# Fitting a minibinder to an inosine monophosphate cyclohydrolase-like protein

Target sequence: MGGRRLEPSNLFERLEQNAYPGRGIVLGLTPDGARAVLAYFIMGRSAGSRSRAFVKNGNDLGIHMLDGGRIADTSLILYAPLRTLHRATIVTNGDQTDTICDALKNGRSFEDSLRARTFEPDAPHYTPRISGMQSFLGGYVYKLSILKSADKDGTATLRQAFDYEPVCGVGHLIHTYQADGAVLPSFCGEPAAVSLPNERKAFADSLWGALNPENRVSLYVRYTDLASGTYEDAIYNQYAAKEAQA

Starting binder sequence: MKIPKDLEELKKMSEEELVDFLLEFFDEIKDEPEEGRANRIEGLLFIVFLDSDENEKYKEMKEHFKGFAYNGKPSKEKIKELAKKVKEILEK

Predicted starting complex, target first:
Amino acid sequence: MGGRRLEPSNLFERLEQNAYPGRGIVLGLTPDGARAVLAYFIMGRSAGSRSRAFVKNGNDLGIHMLDGGRIADTSLILYAPLRTLHRATIVTNGDQTDTICDALKNGRSFEDSLRARTFEPDAPHYTPRISGMQSFLGGYVYKLSILKSADKDGTATLRQAFDYEPVCGVGHLIHTYQADGAVLPSFCGEPAAVSLPNERKAFADSLWGALNPENRVSLYVRYTDLASGTYEDAIYNQYAAKEAQA
Amino acid sequence: MKIPKDLEELKKMSEEELVDFLLEFFDEIKDEPEEGRANRIEGLLFIVFLDSDENEKYKEMKEHFKGFAYNGKPSKEKIKELAKKVKEILEK
């Protein structure tokens, strides 16, 4: 046994100690075993990356560009970070959401769908593509994936996938950047095992509070009841105007 | 090869049609590495059951497909046995 983890770490402390994890996915299971947990957050250090908001579209999620704190064009999304299928939920940091969904609908696996994708072409960072899948068919399981540059020059793609059987009260966190920096280093290693609470609102409030307030842009949290298949969710947007509420 | 897009399409296939489909399916994937074949089987069962509530049938059917990724192209006799099990599961 080579010094392996024995206990999941505190998600909120981990994020408080990292000023810029970039975009992140958490998947897991509540301590009572009753609900599947999903969280997706985005952060930004530039005006462009901050001028964004999460918007719910039915059971799916979209990212829209803002203009003066309002949705610039309600008919256009930048990408769909989350798609809901009958027995599965897909969450990613880019347009590979649709790559995965299309592949699943053609009888290809989560892993196979991502063989056609790579990291972002944003030298010098080569931002990883991170992806997650919750499957509820025949029992709850979840997967995480990262596609990142195998070197600092973007010459080859490293593809990793992590297949999890759920453990009560445990989730796994993956994010695009290991830490803040002038050249943002890609996430390295296995997704972090983190403790999750039973209560969605408390989880979402604490996660939002743990994200660096200068860099946080949006957060989405969903708790799916494994017995009924229904879910409760919440969206937090830092930069979207609130006066459009009825 | 036309993959059944849901459980209703699979149910409509006669046992003979199912044998022909499975023979074609396993022939198409025969040259993929073991993990690739396992992924193709997973994807097939996933899309067939994705829009259904038949979780127990899905789990049972997975058990009968277990092992078909590992031993090369299955014989016609094994495919016929599999097709018969699939029809039995669907008729429960």

The target is a bacterial inosine monophosphate cyclohydrolase-like domain-containing protein, or possibly one domain of it, and the binder has 92 residues. Every structure here, and every gain, loss or tie, is computed rather than measured.

The target site has a nonpolar patch formed by L85, A88, L104, M133 and L137. Around it lie H86 and R87, the stretch from K105 to D112, G138 and K143.

The starting binder presents mainly its third helix, with F46, F49 and L50 on the patch and R40, E42 and I47 on the surrounding surface. Binder D53, in the next loop, meets target H86 and R87, while N55, Y58 and K59 of helix 4 gather around target G138. Each trial alters the best design so far, called the incumbent, and is compared with it.

## Trial 1: position 47

What is replacing I with K at position 47 likely to do to binding?

Prediction: Likely enhance it greatly. In helix 3, I47 rests against target K105 and G107. Lysine keeps those contacts, adds N106 and forms a hydrogen bond to the K105 backbone. Its long carbon chain probably takes over the packing role while its amino group supplies a donor that isoleucine's side chain lacks. This variant becomes the incumbent.

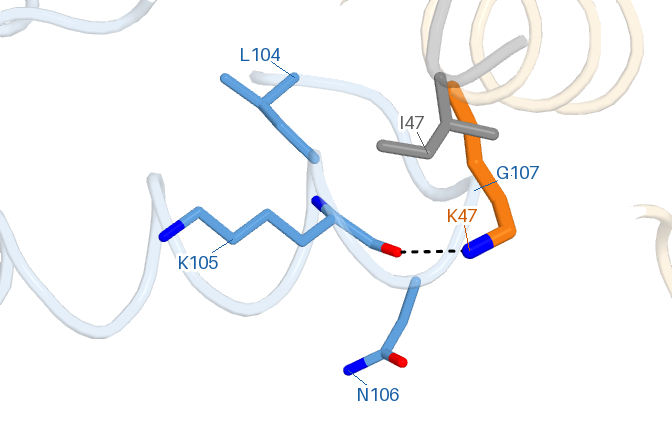
I to K at position 47, with the old side chain gray, the new one orange, and target L104, K105, N106 and G107 blue. The close-ups each come from a single predicted structure, whose polar contacts are dashed; the text goes by what most predictions agree on, which may be fewer bonds.

## Trial 2: position 58

With Y to L at position 58, does the variant retain, exceed or fall short of the incumbent's binding?

Prediction: It falls far short. Y58, in helix 4, lies against target L137 and G138, and with leucine the binder cannot be placed reliably. A broad, flat ring may cover this loop in a way that a smaller, branched side chain cannot. Y58 stays.

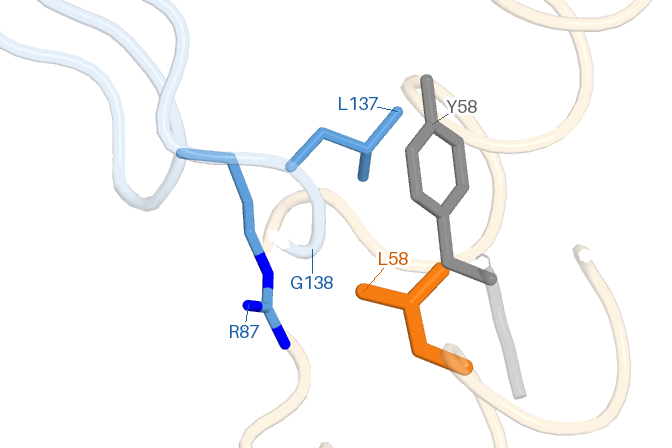
Y to L at position 58, with target R87, L137 and G138.

## Trial 3: position 59

What is the verdict on K to F at position 59?

Prediction: Unfavourable, with much weaker modelled binding. K59 of helix 4 leans on target G138, whereas phenylalanine finds no lasting contact. A flexible, charged side chain seems to suit this edge of the site better than a rigid, nonpolar ring. The replacement is dropped.

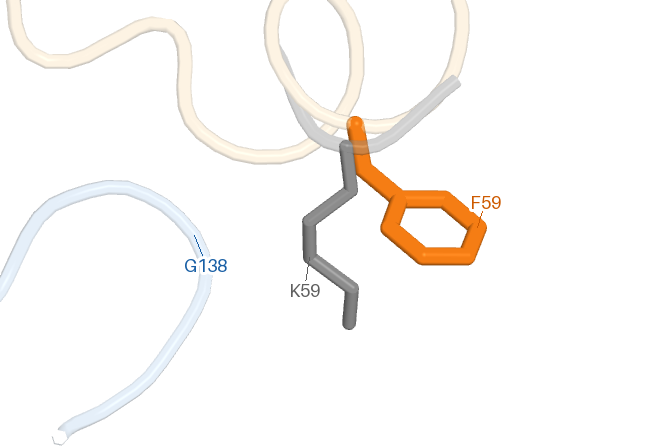
K to F at position 59, with target G138.

## Trial 4: position 46

Does binding rise after F to N at position 46?

Prediction: No, it falls sharply. From helix 3, F46 nestles among target A88, L104, M133 and L137. The asparagine variant has no dependable bound arrangement, plausibly because a short polar amide covers this greasy surface poorly and is costly to remove from water. The incumbent stands.

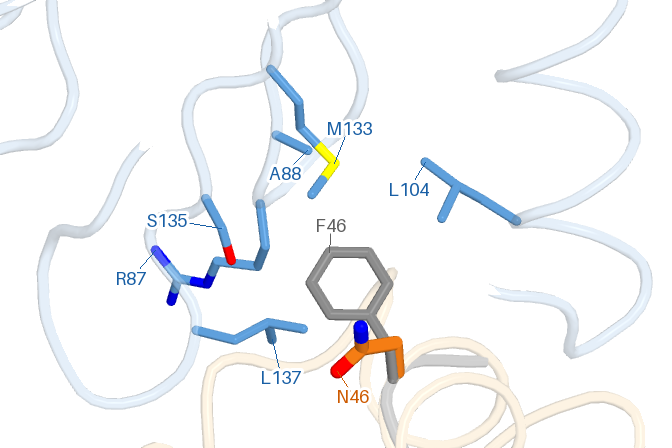
F to N at position 46, with target residues including A88, L104, M133 and L137.

## Trial 5: position 42

How does the variant with E to Q at position 42 stack up against the incumbent on binding?

Prediction: Far behind it. E42, in helix 3, forms a salt bridge with target K143, although it also sits near the like charge of target E111. Neutral glutamine only grazes K143. The attraction lost appears to matter more than any repulsion relieved, and E42 is kept.

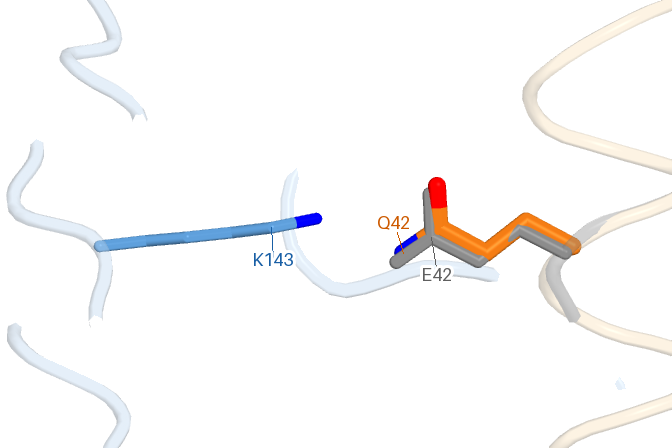
E to Q at position 42, with target K143.

## Trial 6: positions 3, 46 and 78

What are I to L at position 3, F to M at position 46 and K to E at position 78 together likely to do to binding?

Prediction: Likely enhance it. Flexible, nonpolar M46 still contacts target L104, M133 and L137, but gives up A88. Binder F49 also loses its packing against target L137, as does binder L50 against L85. Loop residue L3 brushes target G107 as well as N106, and position 78, in helix 5, has no stable contact before or after.

These contacts do not explain the gain, and no single replacement can take the credit. All three enter the incumbent.

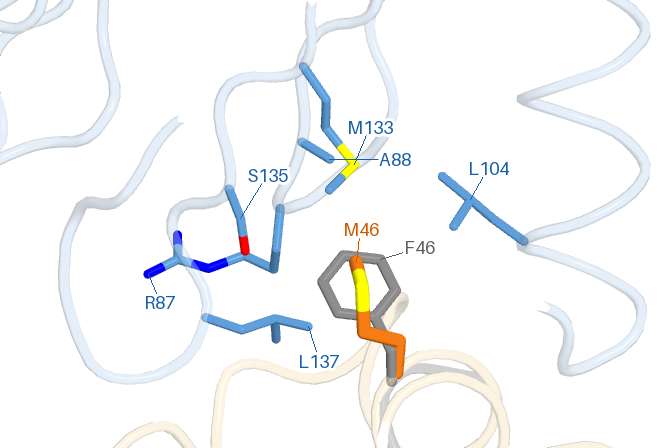
F to M at position 46, with target residues including A88, L104, M133 and L137.

## Trial 7: position 46

With M to N at position 46, does binding match, exceed or fall short of the incumbent's?

Prediction: It falls far short. Asparagine keeps target L137 but loses L104 and M133, and added packing of binder Y58 against target G138 does not compensate. Together with trial 4, this suggests that the patch needs a sizeable nonpolar side chain, aromatic or not. M46 stays.

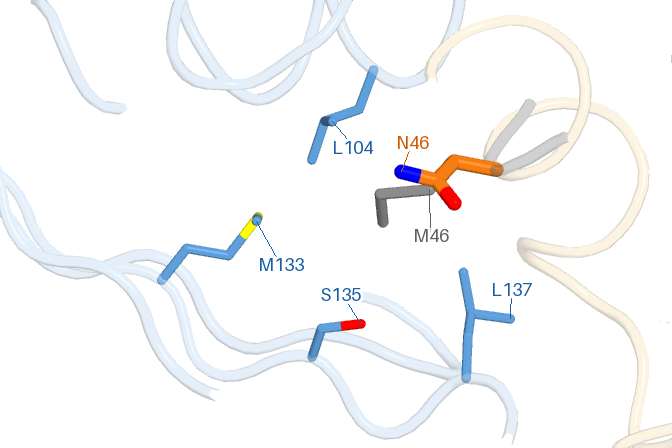
M to N at position 46, with target L104, M133, S135 and L137.

## Trial 8: position 55

What is the verdict on N to G at position 55?

Prediction: Favourable, as computed binding improves. N55 of helix 4 packs against target G138 and hydrogen-bonds to its backbone, while glycine hardly reaches it. However, binder F49 regains its contact with target L137. Removing the side chain, or freeing the backbone, may let the neighbouring surfaces settle together well enough to outweigh the lost bond. G55 is carried forward.

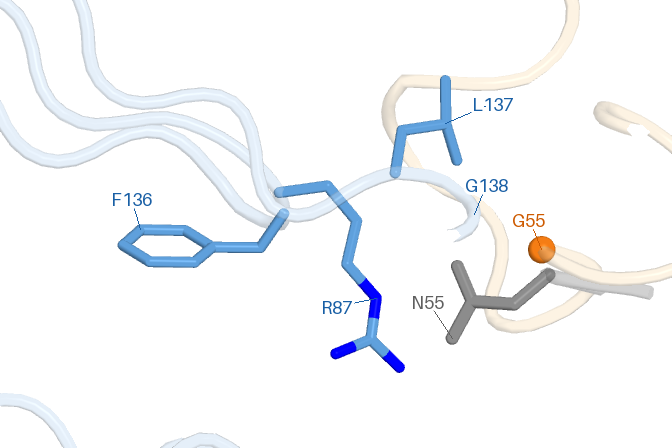
N to G at position 55, with target R87, F136, L137 and G138.

## Trial 9: positions 46, 47 and 55

Does binding rise after M to F at position 46, K to L at position 47 and G to N at position 55?

Prediction: No, it falls. F46 recovers target A88 and N55 recovers its hydrogen bond to target G138, but L47 loses target N106 and the bond to the K105 backbone. Trials 1 and 8 make positions 47 and 55 plausible causes, though this combination cannot separate them. None of the replacements is kept.

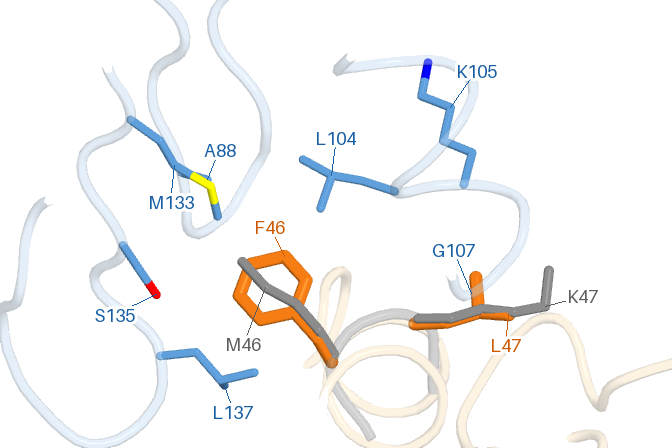
M to F at position 46 and K to L at position 47, with target residues including A88, L104, K105, G107, M133 and L137.

## Trial 10: position 73

How does the variant with K to D at position 73 compare with the incumbent on binding?

Prediction: Roughly level. Neither side chain at this loop position holds a contact with the target, which probably explains why even a charge reversal matters little. The incumbent keeps K73.

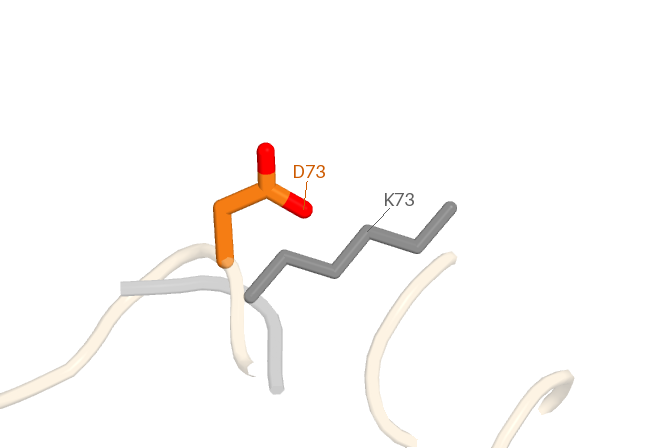
K to D at position 73, with no target residue near enough to draw.

## Trial 11: position 61

What is M to I at position 61 likely to do to binding?

Prediction: Likely next to nothing. Position 61 shares helix 4 with Y58 and K59, yet neither methionine nor isoleucine engages the target consistently. This exchange of nonpolar residues seems tolerated but offers no advantage, so M61 remains.

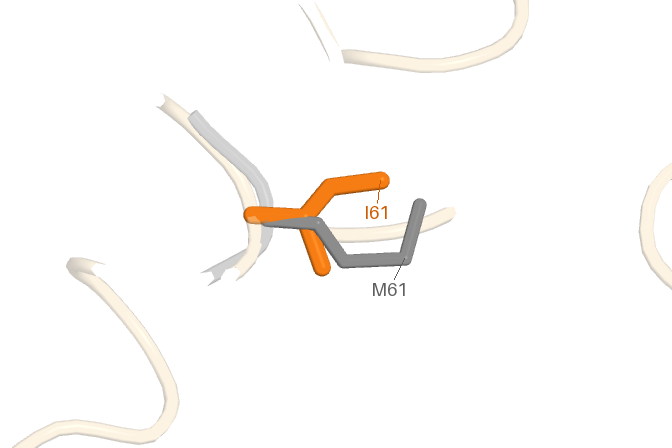
M to I at position 61, with no target residue close enough to show.

## Trial 12: position 47

With K to I at position 47, does the variant retain, exceed or fall short of the incumbent's binding?

Prediction: It falls short by a wide margin. Isoleucine contacts target K105, N106 and G107 just as lysine does, but lacks the hydrogen bond to the K105 backbone. Elsewhere, binder M46 loses target M133 and binder D53 loses its salt bridge to target R87. New contacts from binder N39 to target S109 and D112 do not make up the difference.

Read alongside trial 1, this suggests that lysine's hydrogen bond helps seat the wider interface. K47 stays.

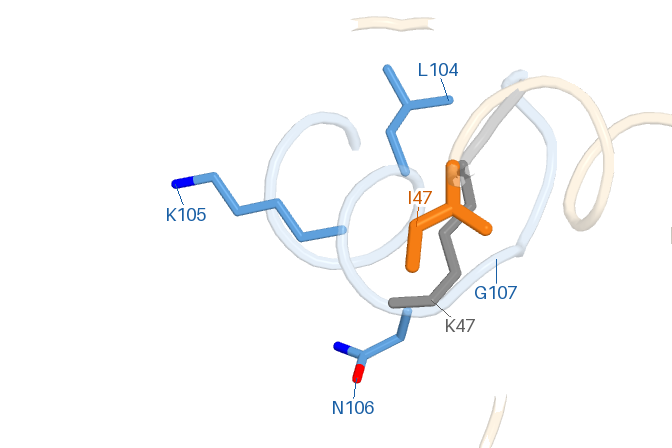
K to I at position 47, with target L104, K105, N106 and G107.

## Trial 13: positions 47, 50 and 58

What is the verdict on K to Q at position 47, L to F at position 50 and Y to F at position 58?

Prediction: Strongly unfavourable, with much weaker binding expected. In the incumbent, K47 bonds to the target K105 backbone, L50 of helix 3 rests on target R87, and Y58 covers target L137. The replacements remove a charge, add bulk and delete a hydroxyl, respectively. The variant's placement is too uncertain to show which does the harm, and all are discarded.

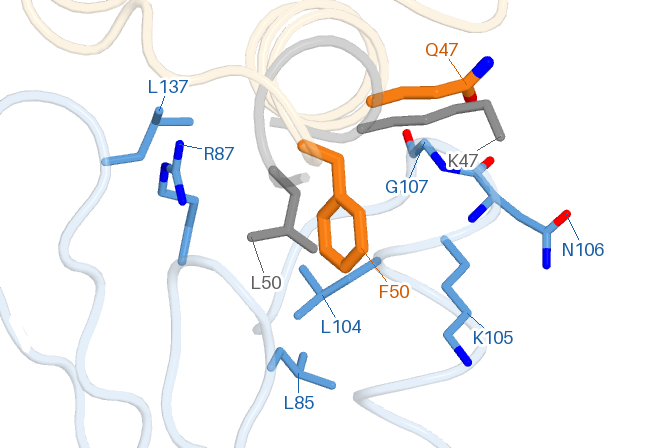
K to Q at position 47 and L to F at position 50, with target residues including L85, R87, K105, N106 and G107.

## Trial 14: positions 3, 52 and 58

Does binding rise after L to S at position 3, S to N at position 52 and Y to D at position 58?

Prediction: No, it drops steeply, and no reliable complex emerges. In the incumbent's loops, L3 only skims target N106 and G107, and S52 does the same at H86 and R87. Trading the Y58 ring for a small charged group beside target L137 is the likeliest cause, given trial 2, but it is not isolated here. The incumbent is unchanged.

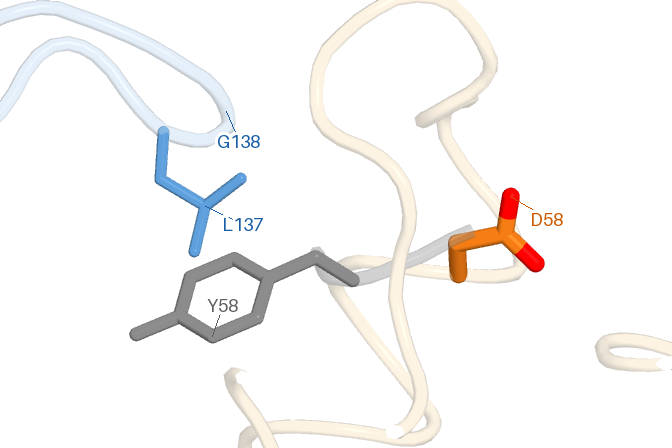
Y to D at position 58, with the variant superimposed on the earlier design's pose beside target L137 and G138.

## Trial 15: positions 40, 43 and 44

How does a variant with R to S at position 40, G to F at position 43 and L to S at position 44 stack up against the incumbent on binding?

Prediction: Far behind it, with no trustworthy docking arrangement. In the incumbent's helix 3, R40 lies against target R108, G43 lightly touches target G107, R108 and S109, and L44 just reaches G107. A ring at position 43 could crowd that loop, while the serines could weaken packing or the helix itself. These effects cannot be told apart, and none of the replacements is retained.

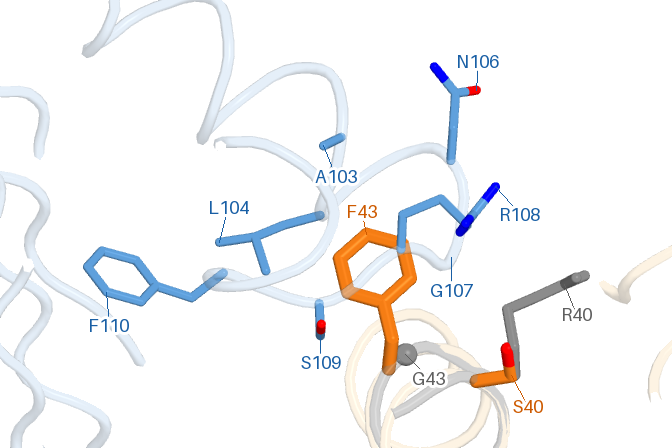
G to F at position 43 and R to S at position 40, overlaid on the earlier design's pose, with target residues including G107, R108 and S109.

## Trial 16: position 42

What is E to Q at position 42 likely to do to binding in the present incumbent?

Prediction: Likely diminish it. Glutamine now hydrogen-bonds to target K143 in place of the salt bridge, which may be why the loss is milder than in trial 5. In both backgrounds the charged side chain is preferred, and E42 stays.

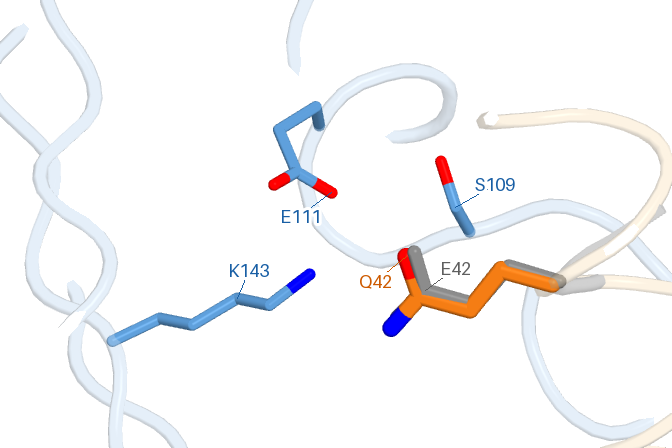
E to Q at position 42, with target S109, E111 and K143.

## Trial 17: position 40

With R to S at position 40 alone, does the variant keep, exceed or fall short of the incumbent's binding?

Prediction: It falls far short. R40 packs against target R108 despite their shared charge, something arginines can do with their long chains and flat ends. Serine loses that contact and only grazes target G107 and D112, while a new hydrogen bond from binder N39 to D112 fails to compensate. The packing seems to outweigh the repulsion, and R40 is retained.

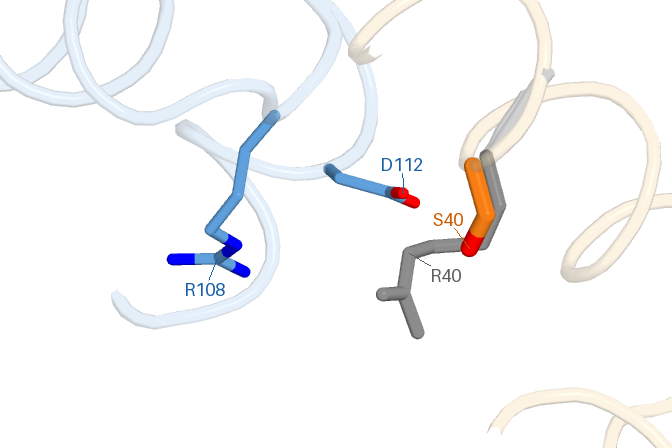
R to S at position 40, with target R108 and D112.

## The resulting design

Best design overall: MKLPKDLEELKKMSEEELVDFLLEFFDEIKDEPEEGRANRIEGLLMKVFLDSDEGEKYKEMKEHFKGFAYNGKPSKEEIKELAKKVKEILEK

It carries I to L at position 3, F to M at position 46, I to K at position 47, N to G at position 55 and K to E at position 78. Its predicted binding is far better than the starting binder's, and its interface is modelled with confidence.

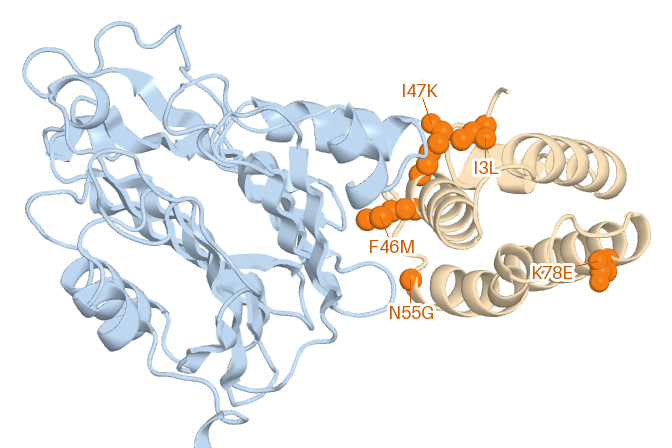
The whole final complex, with the target pale blue, the binder pale orange and side chains that differ from the start as orange spheres.

## What this target wants from a binder

The predictions favour a helix that puts a sizeable nonpolar side chain at position 46, methionine or phenylalanine, onto target L104, M133 and L137. Around it they favour charged residues with specific partners: K47 bonding to the target K105 backbone, E42 pairing with target K143, and R40 lying against target R108. Binder F49 on target L137, L50 on R87 and D53 on H86 and R87 add to the modelled interface, though none is tested alone.

In helix 4, the predictions favour tyrosine at position 58 against target L137, lysine at 59 against target G138, and glycine over asparagine at 55.

They argue against a short polar residue at 46, isoleucine at 47, leucine at 58 and phenylalanine at 59. They also argue against removing the charge at 40 or 42 merely because a like charge is nearby, since the replacements tried there give up a contact that appears to be worth more.